# Designing an antibody Fv against a Paraburkholderia OB-fold protein

The starting design is an antibody Fv modelled against an OB-fold nucleic acid binding domain-containing protein from Paraburkholderia. It sits across a target helix and the neighbouring strands.

Target sequence: MIVLSSDEVVLRLEHIAREEGRHTFISGRLRVDAEYVGDMGQVYFRVNGVGALRNAVIRAIDEARLNQTMMV

Starting design: VH: EVQLVESGGGLVQPGGSLRLSCAASGFTFDSHTLNWVRQAPGKGLEWVANINAYNGKKYYVDSVRGRFTISRDNAKNSLYLQMNSLRAEDTAVYYCARREINDIFDYFYEKFYWGQGTLVTVSS VL: DIQMTQSPSTLSASVGDRVTITCRASQSILLDLAWYQQKPRKAPKLLIYKASSLQSGVPSRFSGSGSGTEFTLTISSLQPDDFATYYCQQYLTSPWTFGGGTKVEIK

In silico complex, binder last:
Amino acid sequence: MIVLSSDEVVLRLEHIAREEGRHTFISGRLRVDAEYVGDMGQVYFRVNGVGALRNAVIRAIDEARLNQTMMV
Amino acid sequence: EVQLVESGGGLVQPGGSLRLSCAASGFTFDSHTLNWVRQAPGKGLEWVANINAYNGKKYYVDSVRGRFTISRDNAKNSLYLQMNSLRAEDTAVYYCARREINDIFDYFYEKFYWGQGTLVTVSS
Amino acid sequence: DIQMTQSPSTLSASVGDRVTITCRASQSILLDLAWYQQKPRKAPKLLIYKASSLQSGVPSRFSGSGSGTEFTLTISSLQPDDFATYYCQQYLTSPWTFGGGTKVEIK
Repeated sequence: MIVLSSDEVVLRLEHIAREEGRHTFISGRLRVDAEYVGDMGQVYFRVNGVGALRNAVIRAIDEARLNQTMMV
Repeated sequence: EVQLVESGGGLVQPGGSLRLSCAASGFTFDSHTLNWVRQAPGKGLEWVANINAYNGKKYYVDSVRGRFTISRDNAKNSLYLQMNSLRAEDTAVYYCARREINDIFDYFYEKFYWGQGTLVTVSS
Repeated sequence: DIQMTQSPSTLSASVGDRVTITCRASQSILLDLAWYQQKPRKAPKLLIYKASSLQSGVPSRFSGSGSGTEFTLTISSLQPDDFATYYCQQYLTSPWTFGGGTKVEIK
């Protein structure tokens, strides 16, 4: 089974937000909101409601993946 | 149940105009980008245009830019394509289409919804 | 724009054959590739999304694989209902772009 790396997940989320204007990614207790702000041409992220830069989003996904594995 | 129903196709002479409609149901219309995709007889599929649900921005394939206008009416759950200055190469079945994205961490799921299409024939 | 190159353009096969169709993207599209089946005068029918996920109601003889820039659709044992034209589609970014199609014909 091929899965995306956490960086690839964030890249895909950026593409979806540009296409749809906004998108929410949820996995377990992790919520990532992405919003395309057209006046600046940027995608803004929130991790569980808190603004986050791209690398922080990647790190949050990595941590969620580890937590899901440990809970099994 | 998601449904997309196109209408407004027909026979029109070159240089003429036609307005296509796509009636949508079964989802929150105003939160999703909608697309027009066409297929000329005996040819492949070609994306035509979309309109962003959040910011209202419109995007077009180069061959229709300046001639076609996409729009949406969220109160009527309807997508429109106004086609002006029609050419023979615009002859196609026009489909309304939508991507639904459901992201679960390593197992994201997507669905595509297509209408049945409406035929536009541009001929003398 | 992301170009999709599909091969072969035409394929002759017999019932029971294993059929493989290839699609290449001009740049990485991650896993955002769909496969469609289309019969004459019909709308395209989604078979595979996310490169390898089988759409509900599609027979298990259909499978998809690949990631990044190279993708395949496989029909493990061709059936009479499978003679049709097949298209790949990238949907990572607008404009959505499609392969040129593969017509699967009876030998």

Numbering is sequential along each chain rather than following an antibody scheme. All structures and binding changes here come from a prediction model, not from measurement.

On the target helix, Arg12 forms salt bridges with heavy-chain Asp103 and Glu110 and light-chain Asp32. Target Glu19 hydrogen-bonds to light-chain Ser94 and, through its backbone, to heavy-chain Thr33 and Asn52. Heavy-chain Tyr54 and Phe105 lie against the strands, while light-chain Leu30 and Leu31 cover the start of the helix and the target's N-terminal loop.

Each trial modifies the parent, meaning the best design so far.

## Trial 1

What happens when heavy-chain N52R and F105E are combined with light-chain L31R?

Result: Predicted binding is essentially unchanged, and the parent stays. Heavy-chain Arg52 trades a hydrogen bond to the backbone of target Glu19 for a salt bridge with its side chain. Heavy-chain Glu105 loses most of phenylalanine's broad packing but pairs backbone to backbone with target Ile26. Light-chain Arg31 lets go of target Ile2 and Leu4. The gains and losses may cancel.

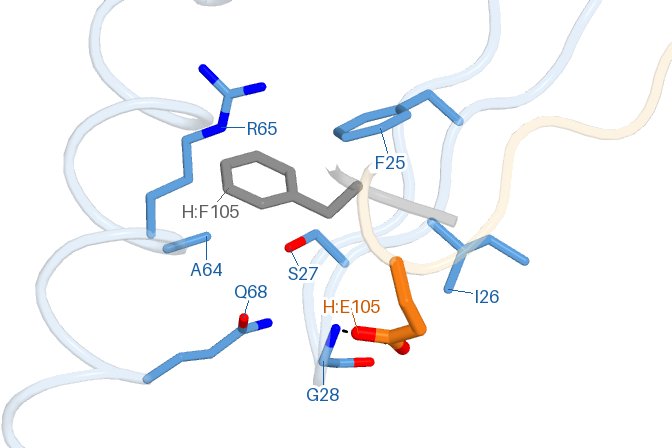
Heavy-chain F105E, with the old side chain gray, the new one orange, and target residues including Phe25, Ile26 and Ser27 blue. Only one of the repeated predictions is pictured each time, with dashes for its possible hydrogen bonds; some don't hold up in repeat predictions, and the text doesn't count them.

## Trial 2

How does light-chain Q55E, in CDR-L2, affect the design?

Result: The variant ranks lower and is dropped. The original glutamine has no stable contact with the target, and the variant cannot be placed reliably, so the contacts do not explain the decline.

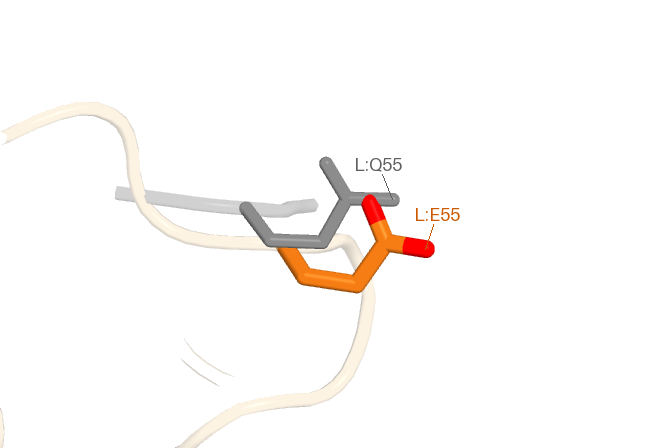
Light-chain Q55E laid onto the parent's pose, with no target residue close enough to draw.

## Trial 3

What follows from replacing two heavy-chain aromatics, with Y54S and F108H?

Result: The pair is predicted to be tolerated, ranking about level with the parent, which is retained. In CDR-H2, Ser54 still touches target Gly21 but loses tyrosine's contacts with Arg22 and Glu35. In CDR-H3, His108 gives up the packing against target Arg12. Neither original ring appears essential in this parent.

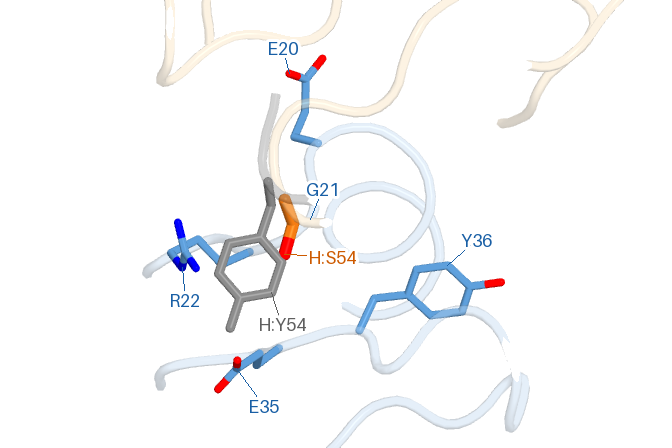
Heavy-chain Y54S beside target Gly21, Arg22 and Glu35.

## Trial 4

How does heavy-chain N52Y fare on its own?

Result: The modelled interaction gets weaker, so asparagine stays. It hydrogen-bonds to the backbone of target Glu19 and rests against Glu20, whereas the tyrosine variant has no dependable pose. Since arginine is tolerated here in trial 1, albeit with other replacements, the rigid ring may matter more than size alone.

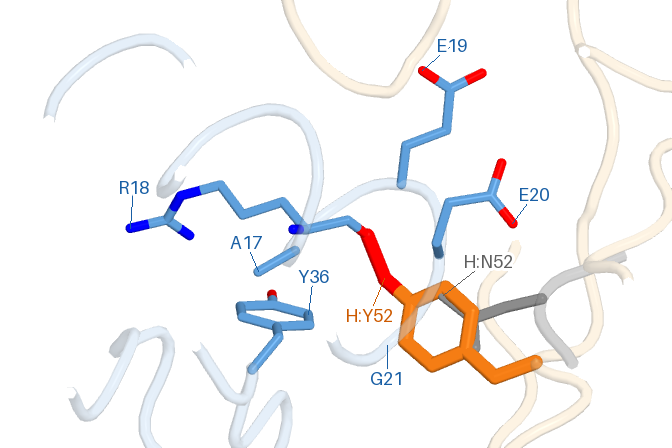
Heavy-chain N52Y near target Arg18, Glu19 and Glu20.

## Trial 5

What do light-chain L30N and S94W do together?

Result: Predicted binding is sharply reduced, and both are discarded. In the parent, light-chain Leu30 lies against target Glu8, Leu11 and Arg12, and light-chain Ser94 hydrogen-bonds to target Glu19. The variant's placement is uncertain. A polar asparagine could weaken the packing, or tryptophan could crowd the glutamate.

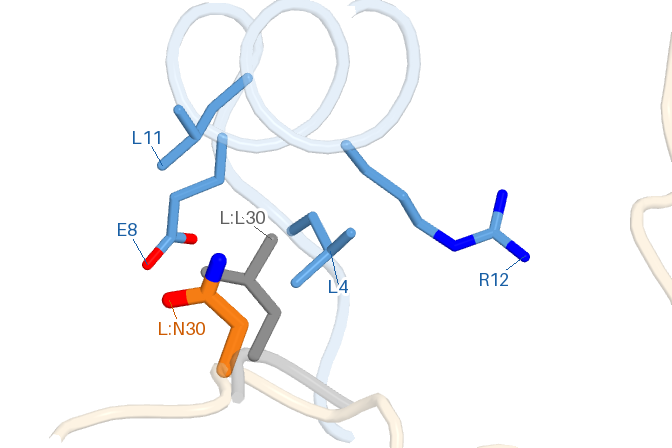
Light-chain L30N laid onto the parent's pose, near target Leu4, Glu8, Leu11 and Arg12.

## Trial 6

Where does a variant with heavy-chain F105Y and E110K plus light-chain L31V rank?

Result: It ranks far lower and is set aside. No trustworthy pose emerges. Heavy-chain Lys110 puts a positive charge where glutamate pairs with target Arg12, making repulsion a plausible cause. The other replacements could also disturb packing, around target Phe25 and at Ile2 and Leu4.

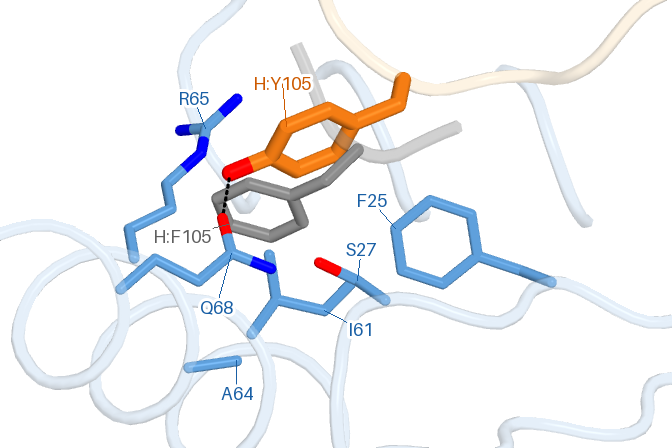
Heavy-chain F105Y among target Phe25, Ser27, Ile61 and Arg65.

## Trial 7

What is the effect of heavy-chain E110Y alone?

Result: This replacement is predicted to be damaging and is not kept. Tyrosine cannot reproduce glutamate's salt bridge with target Arg12. Although the variant's contacts are unresolved, this trial and the previous one both fit a preference for negative charge here.

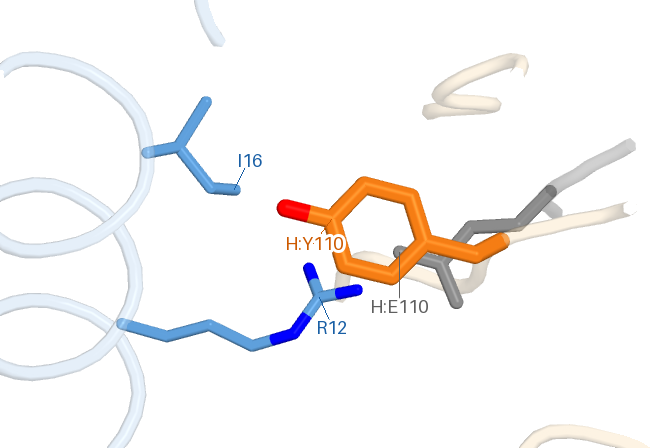
Heavy-chain E110Y beside target Arg12 and Ile16.

## Trial 8

How does the design respond to heavy-chain D103Q with light-chain T93A?

Result: Predicted binding is improved, and this variant becomes the parent. Heavy-chain Gln103 gives up aspartate's salt bridge to target Arg12 and hydrogen bond to His23, stays against Phe25, and hydrogen-bonds to the Ile26 backbone. A longer, neutral amide may suit this strand better. Light-chain Ala93, like the threonine before it, only grazes the target.

Elsewhere, heavy-chain Arg99 gains a salt bridge with target Glu19, and heavy-chain Phe108 takes over from Phe105 against target Phe25. Neither replacement can be credited alone.

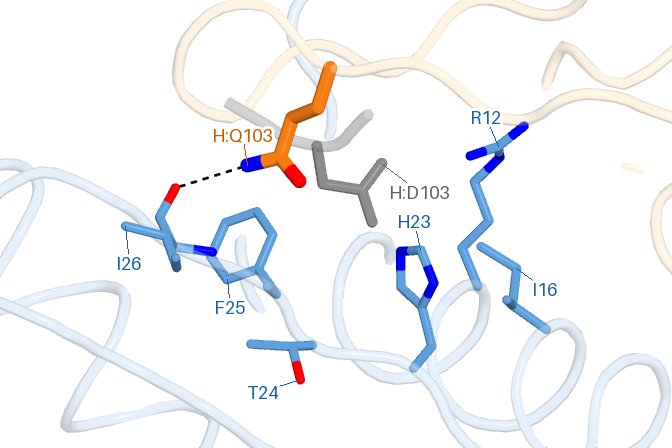
Heavy-chain D103Q with target Arg12, His23, Phe25 and Ile26.

## Trial 9

What comes of pairing heavy-chain R99G with light-chain L92P?

Result: The modelled interaction gets much weaker, and the parent stands. Glycine removes the arginine's salt bridge to target Glu19, while proline replaces a leucine lying against target Arg12 and His15. Both could also reshape their loops, though no reliable pose is available to show it.

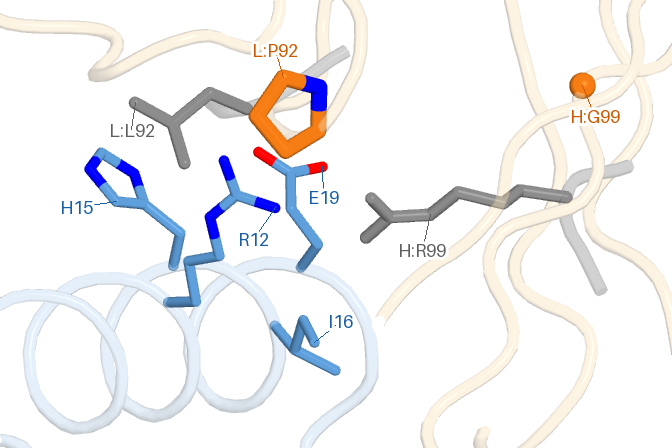
Light-chain L92P and heavy-chain R99G around target Arg12, His15, Ile16 and Glu19.

## Trial 10

How does light-chain L31E compare with the parent?

Result: It is inferior by the score, so leucine remains. Glutamate keeps contact with target Ile2 but loses Leu4, and new packing elsewhere does not make up the difference. Arginine loses both contacts in the tolerated combination of trial 1, so either its companions compensate or negative charge is especially unwelcome beside this nonpolar patch.

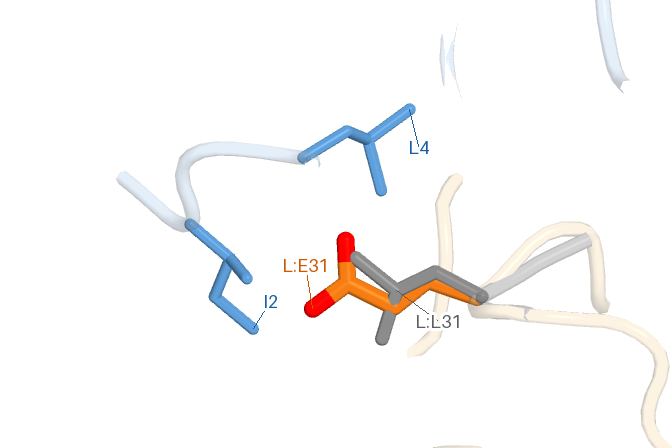
Light-chain L31E next to target Ile2 and Leu4.

## Trial 11

What happens with heavy-chain N52H and R99Y alongside light-chain A93N?

Result: The combination is predicted to be very damaging and is rejected. In the parent, heavy-chain Asn52 hydrogen-bonds to the backbone of target Arg18 and Glu19, heavy-chain Arg99 pairs with Glu19, and light-chain Ala93 brushes target His15. The variant has no convincing placement. Disrupted bonding around Glu19 is a reasonable explanation, without singling out one replacement.

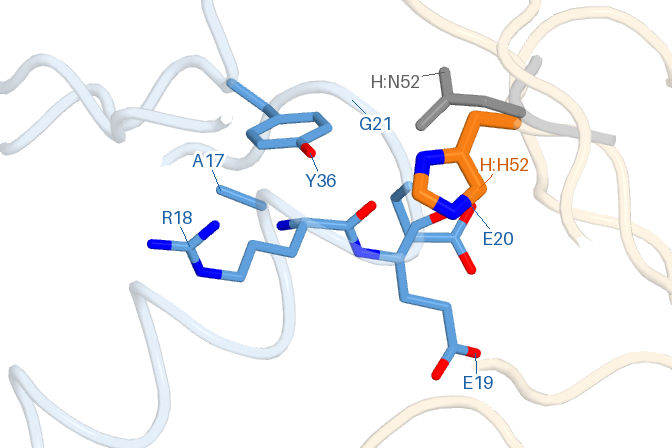
Heavy-chain N52H laid onto the parent's pose, near target Arg18, Glu19 and Glu20.

## Trial 12

Does light-chain L30V change the ranking?

Result: The variant ranks lower and is not carried forward. Leucine reaches target Glu8 and Leu11, whereas valine reaches only Glu8. Both side chains are hydrophobic, which suggests that length matters at this end of the helix.

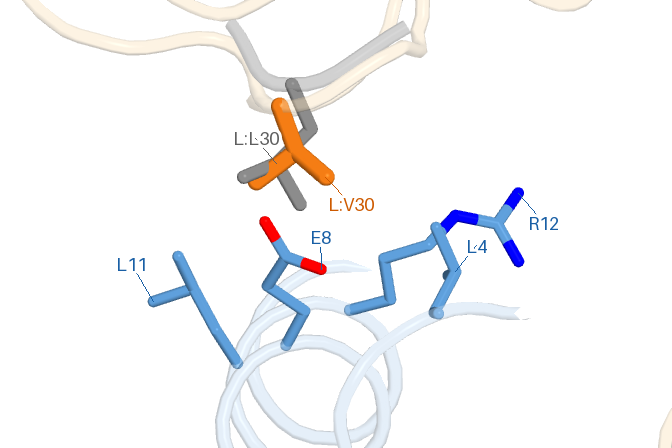
Light-chain L30V with target Leu4, Glu8, Leu11 and Arg12.

## Trial 13

What is the joint effect of heavy-chain T33Y and I101M?

Result: Predicted binding is greatly reduced, and neither is retained. The parent's threonine hydrogen-bonds with target Glu19 and Glu20, and its isoleucine nestles against target Ile16 and His23. The new contacts cannot be assigned with confidence. Tyrosine may be too bulky for the end of the helix, or flexible methionine may pack less snugly.

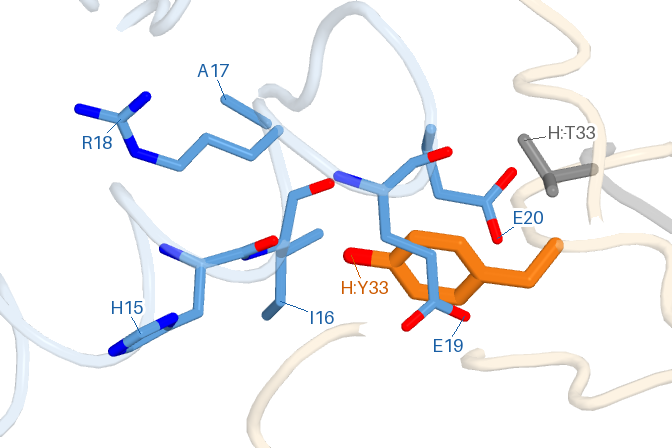
Heavy-chain T33Y laid onto the parent's pose, beside target Ile16, Glu19 and Glu20.

## Trial 14

What does light-chain A93K do on its own?

Result: The modelled interaction gets stronger, and lysine joins the parent. Where alanine scarcely reaches target His15, lysine packs against it, probably through its long hydrocarbon stem. Neighbouring light-chain Ser94 gains a hydrogen bond to target Glu19, while heavy-chain Asn52 loses one to the backbone of target Arg18.

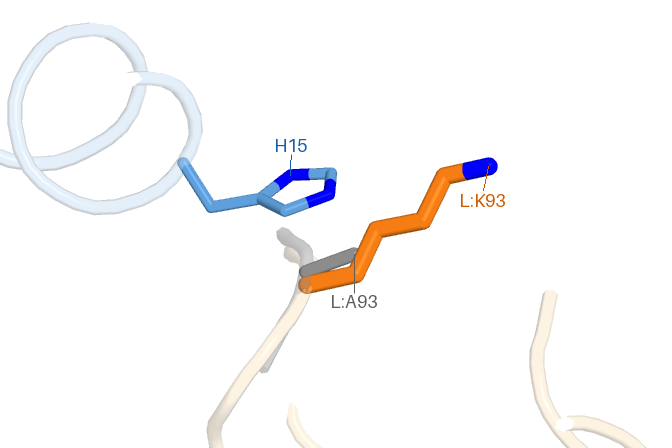
Light-chain A93K beside target His15.

## Trial 15

How do heavy-chain T33S and Q103D fare together with light-chain K93R?

Result: The variant is far inferior by the score, leaving the parent in place. Serine lacks the methyl of a threonine that rests on target Glu20, and arginine replaces the lysine against target His15. Aspartate returns where glutamine, in this parent, only skims the target strand from His23 to Ile26. With the variant's pose uncertain, the contacts do not explain so large a drop from such modest changes.

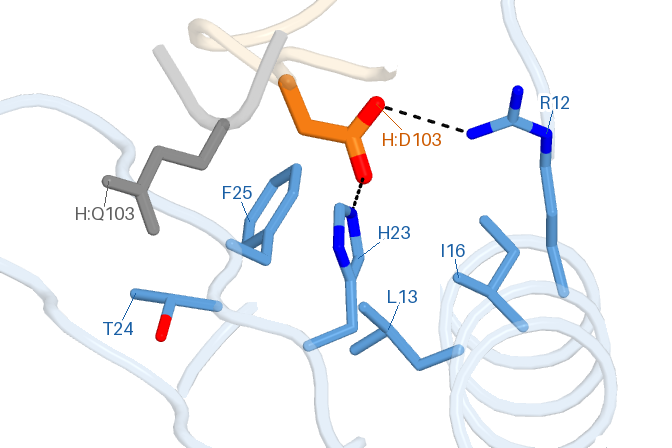
Heavy-chain Q103D near target Arg12, His23, Thr24 and Phe25.

## Trial 16

What follows from heavy-chain R99E with light-chain Y91D and W96V?

Result: The design ranks much lower, and none of the replacements is kept. Heavy-chain Arg99 sits near the like charge of target Arg12 but also pairs with Glu19. Light-chain Trp96 hydrogen-bonds to that glutamate, and light-chain Tyr91 lightly touches both target residues. No firm pose is found, but lost bonds and new acids near Glu19 may outweigh any attraction to Arg12.

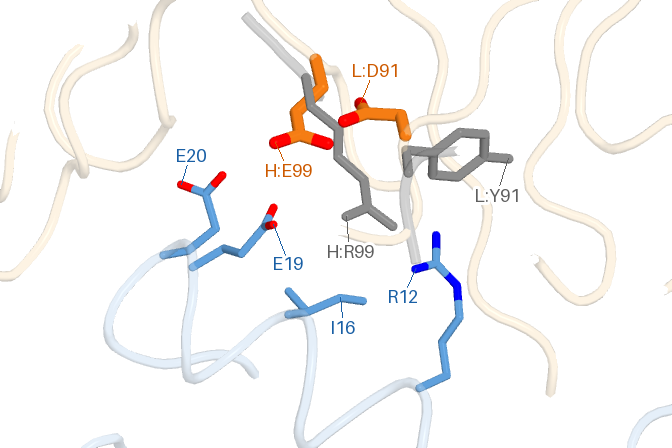
Heavy-chain R99E and light-chain Y91D with target Arg12, Ile16, Glu19 and Glu20.

## Trial 17

What happens when heavy-chain K57R and Y107Q accompany light-chain L92F?

Result: The set is predicted to be advantageous and is adopted. Heavy-chain Arg57 keeps the salt bridge to target Asp39 but loses contact with Gly38. Heavy-chain Gln107 shifts the packing from target Met1 and Val3 to Val3 and Leu4, and hydrogen-bonds to the Leu4 backbone. Light-chain Phe92 stays against target His15, reaches Leu11, and exchanges packing on Arg12 for a hydrogen bond from its own backbone.

Heavy-chain Arg99 also gains a salt bridge to target Glu20, while heavy-chain Thr33 and light-chain Trp96 lose hydrogen bonds to target Glu19. Better coverage of the helix and N-terminal loop may explain the gain, but the contributions cannot be separated.

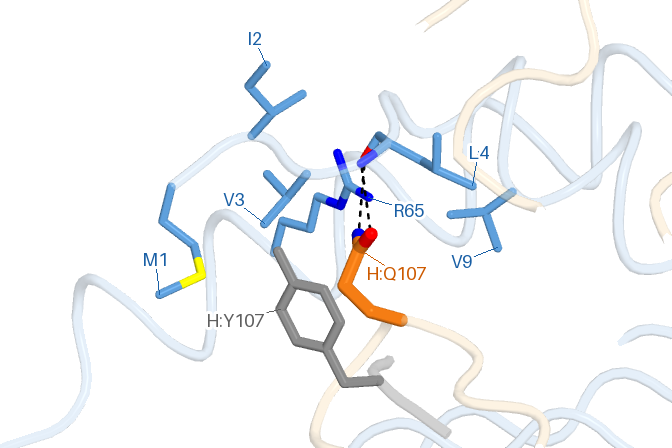
Heavy-chain Y107Q near target Met1, Val3 and Leu4.

## The best design and what the target wants

The trial 17 variant is the best overall, ranking far higher than the start, with a confidently predicted interface. It carries heavy-chain K57R, D103Q and Y107Q and light-chain L92F and T93K.

Final design: VH: EVQLVESGGGLVQPGGSLRLSCAASGFTFDSHTLNWVRQAPGKGLEWVANINAYNGRKYYVDSVRGRFTISRDNAKNSLYLQMNSLRAEDTAVYYCARREINQIFDQFYEKFYWGQGTLVTVSS VL: DIQMTQSPSTLSASVGDRVTITCRASQSILLDLAWYQQKPRKAPKLLIYKASSLQSGVPSRFSGSGSGTEFTLTISSLQPDDFATYYCQQYFKSPWTFGGGTKVEIK

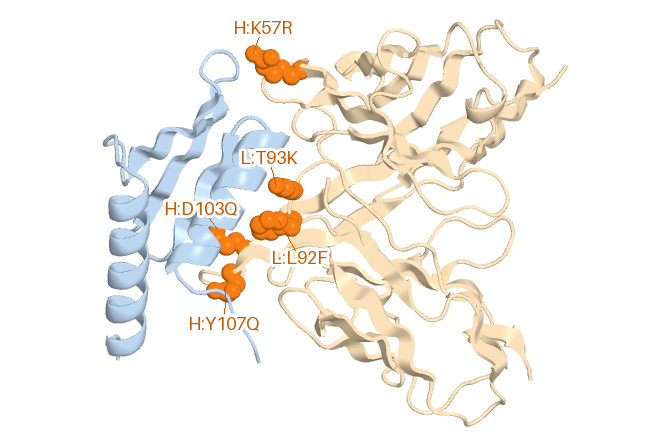
The whole final complex, with the target pale blue, the binder pale orange, and side chains that differ from the start as orange spheres.

The predictions favor complementary charges along the target helix. Acidic heavy-chain Glu110 and light-chain Asp32 meet target Arg12, while basic heavy-chain Arg99 meets target Glu19 and Glu20, surrounded by compact, polar heavy-chain Thr33 and Asn52 and light-chain Ser94. Farther out, heavy-chain Arg57 and Asp106 pair with target Asp39 and Arg65, respectively.

They also favor side chains long enough to pack: light-chain Leu30 and Leu31 near the target's N-terminus, and light-chain Lys93 on target His15, the only gain isolated to one replacement. Hydrophobic heavy-chain Ile101 and Phe108 span helix and strand. Light-chain Phe92 and the backbone-bonding heavy-chain Gln103 and Gln107 are favored as parts of combinations.

The predictions argue against removing the acid at heavy-chain 110, placing tyrosine at heavy-chain 52, shortening light-chain 30, or putting glutamate at light-chain 31 or 55. Every combination that replaces heavy-chain Thr33 or Arg99, or light-chain Ser94, ranks far lower, so the partners of target Glu19 and Glu20 at those positions appear best preserved.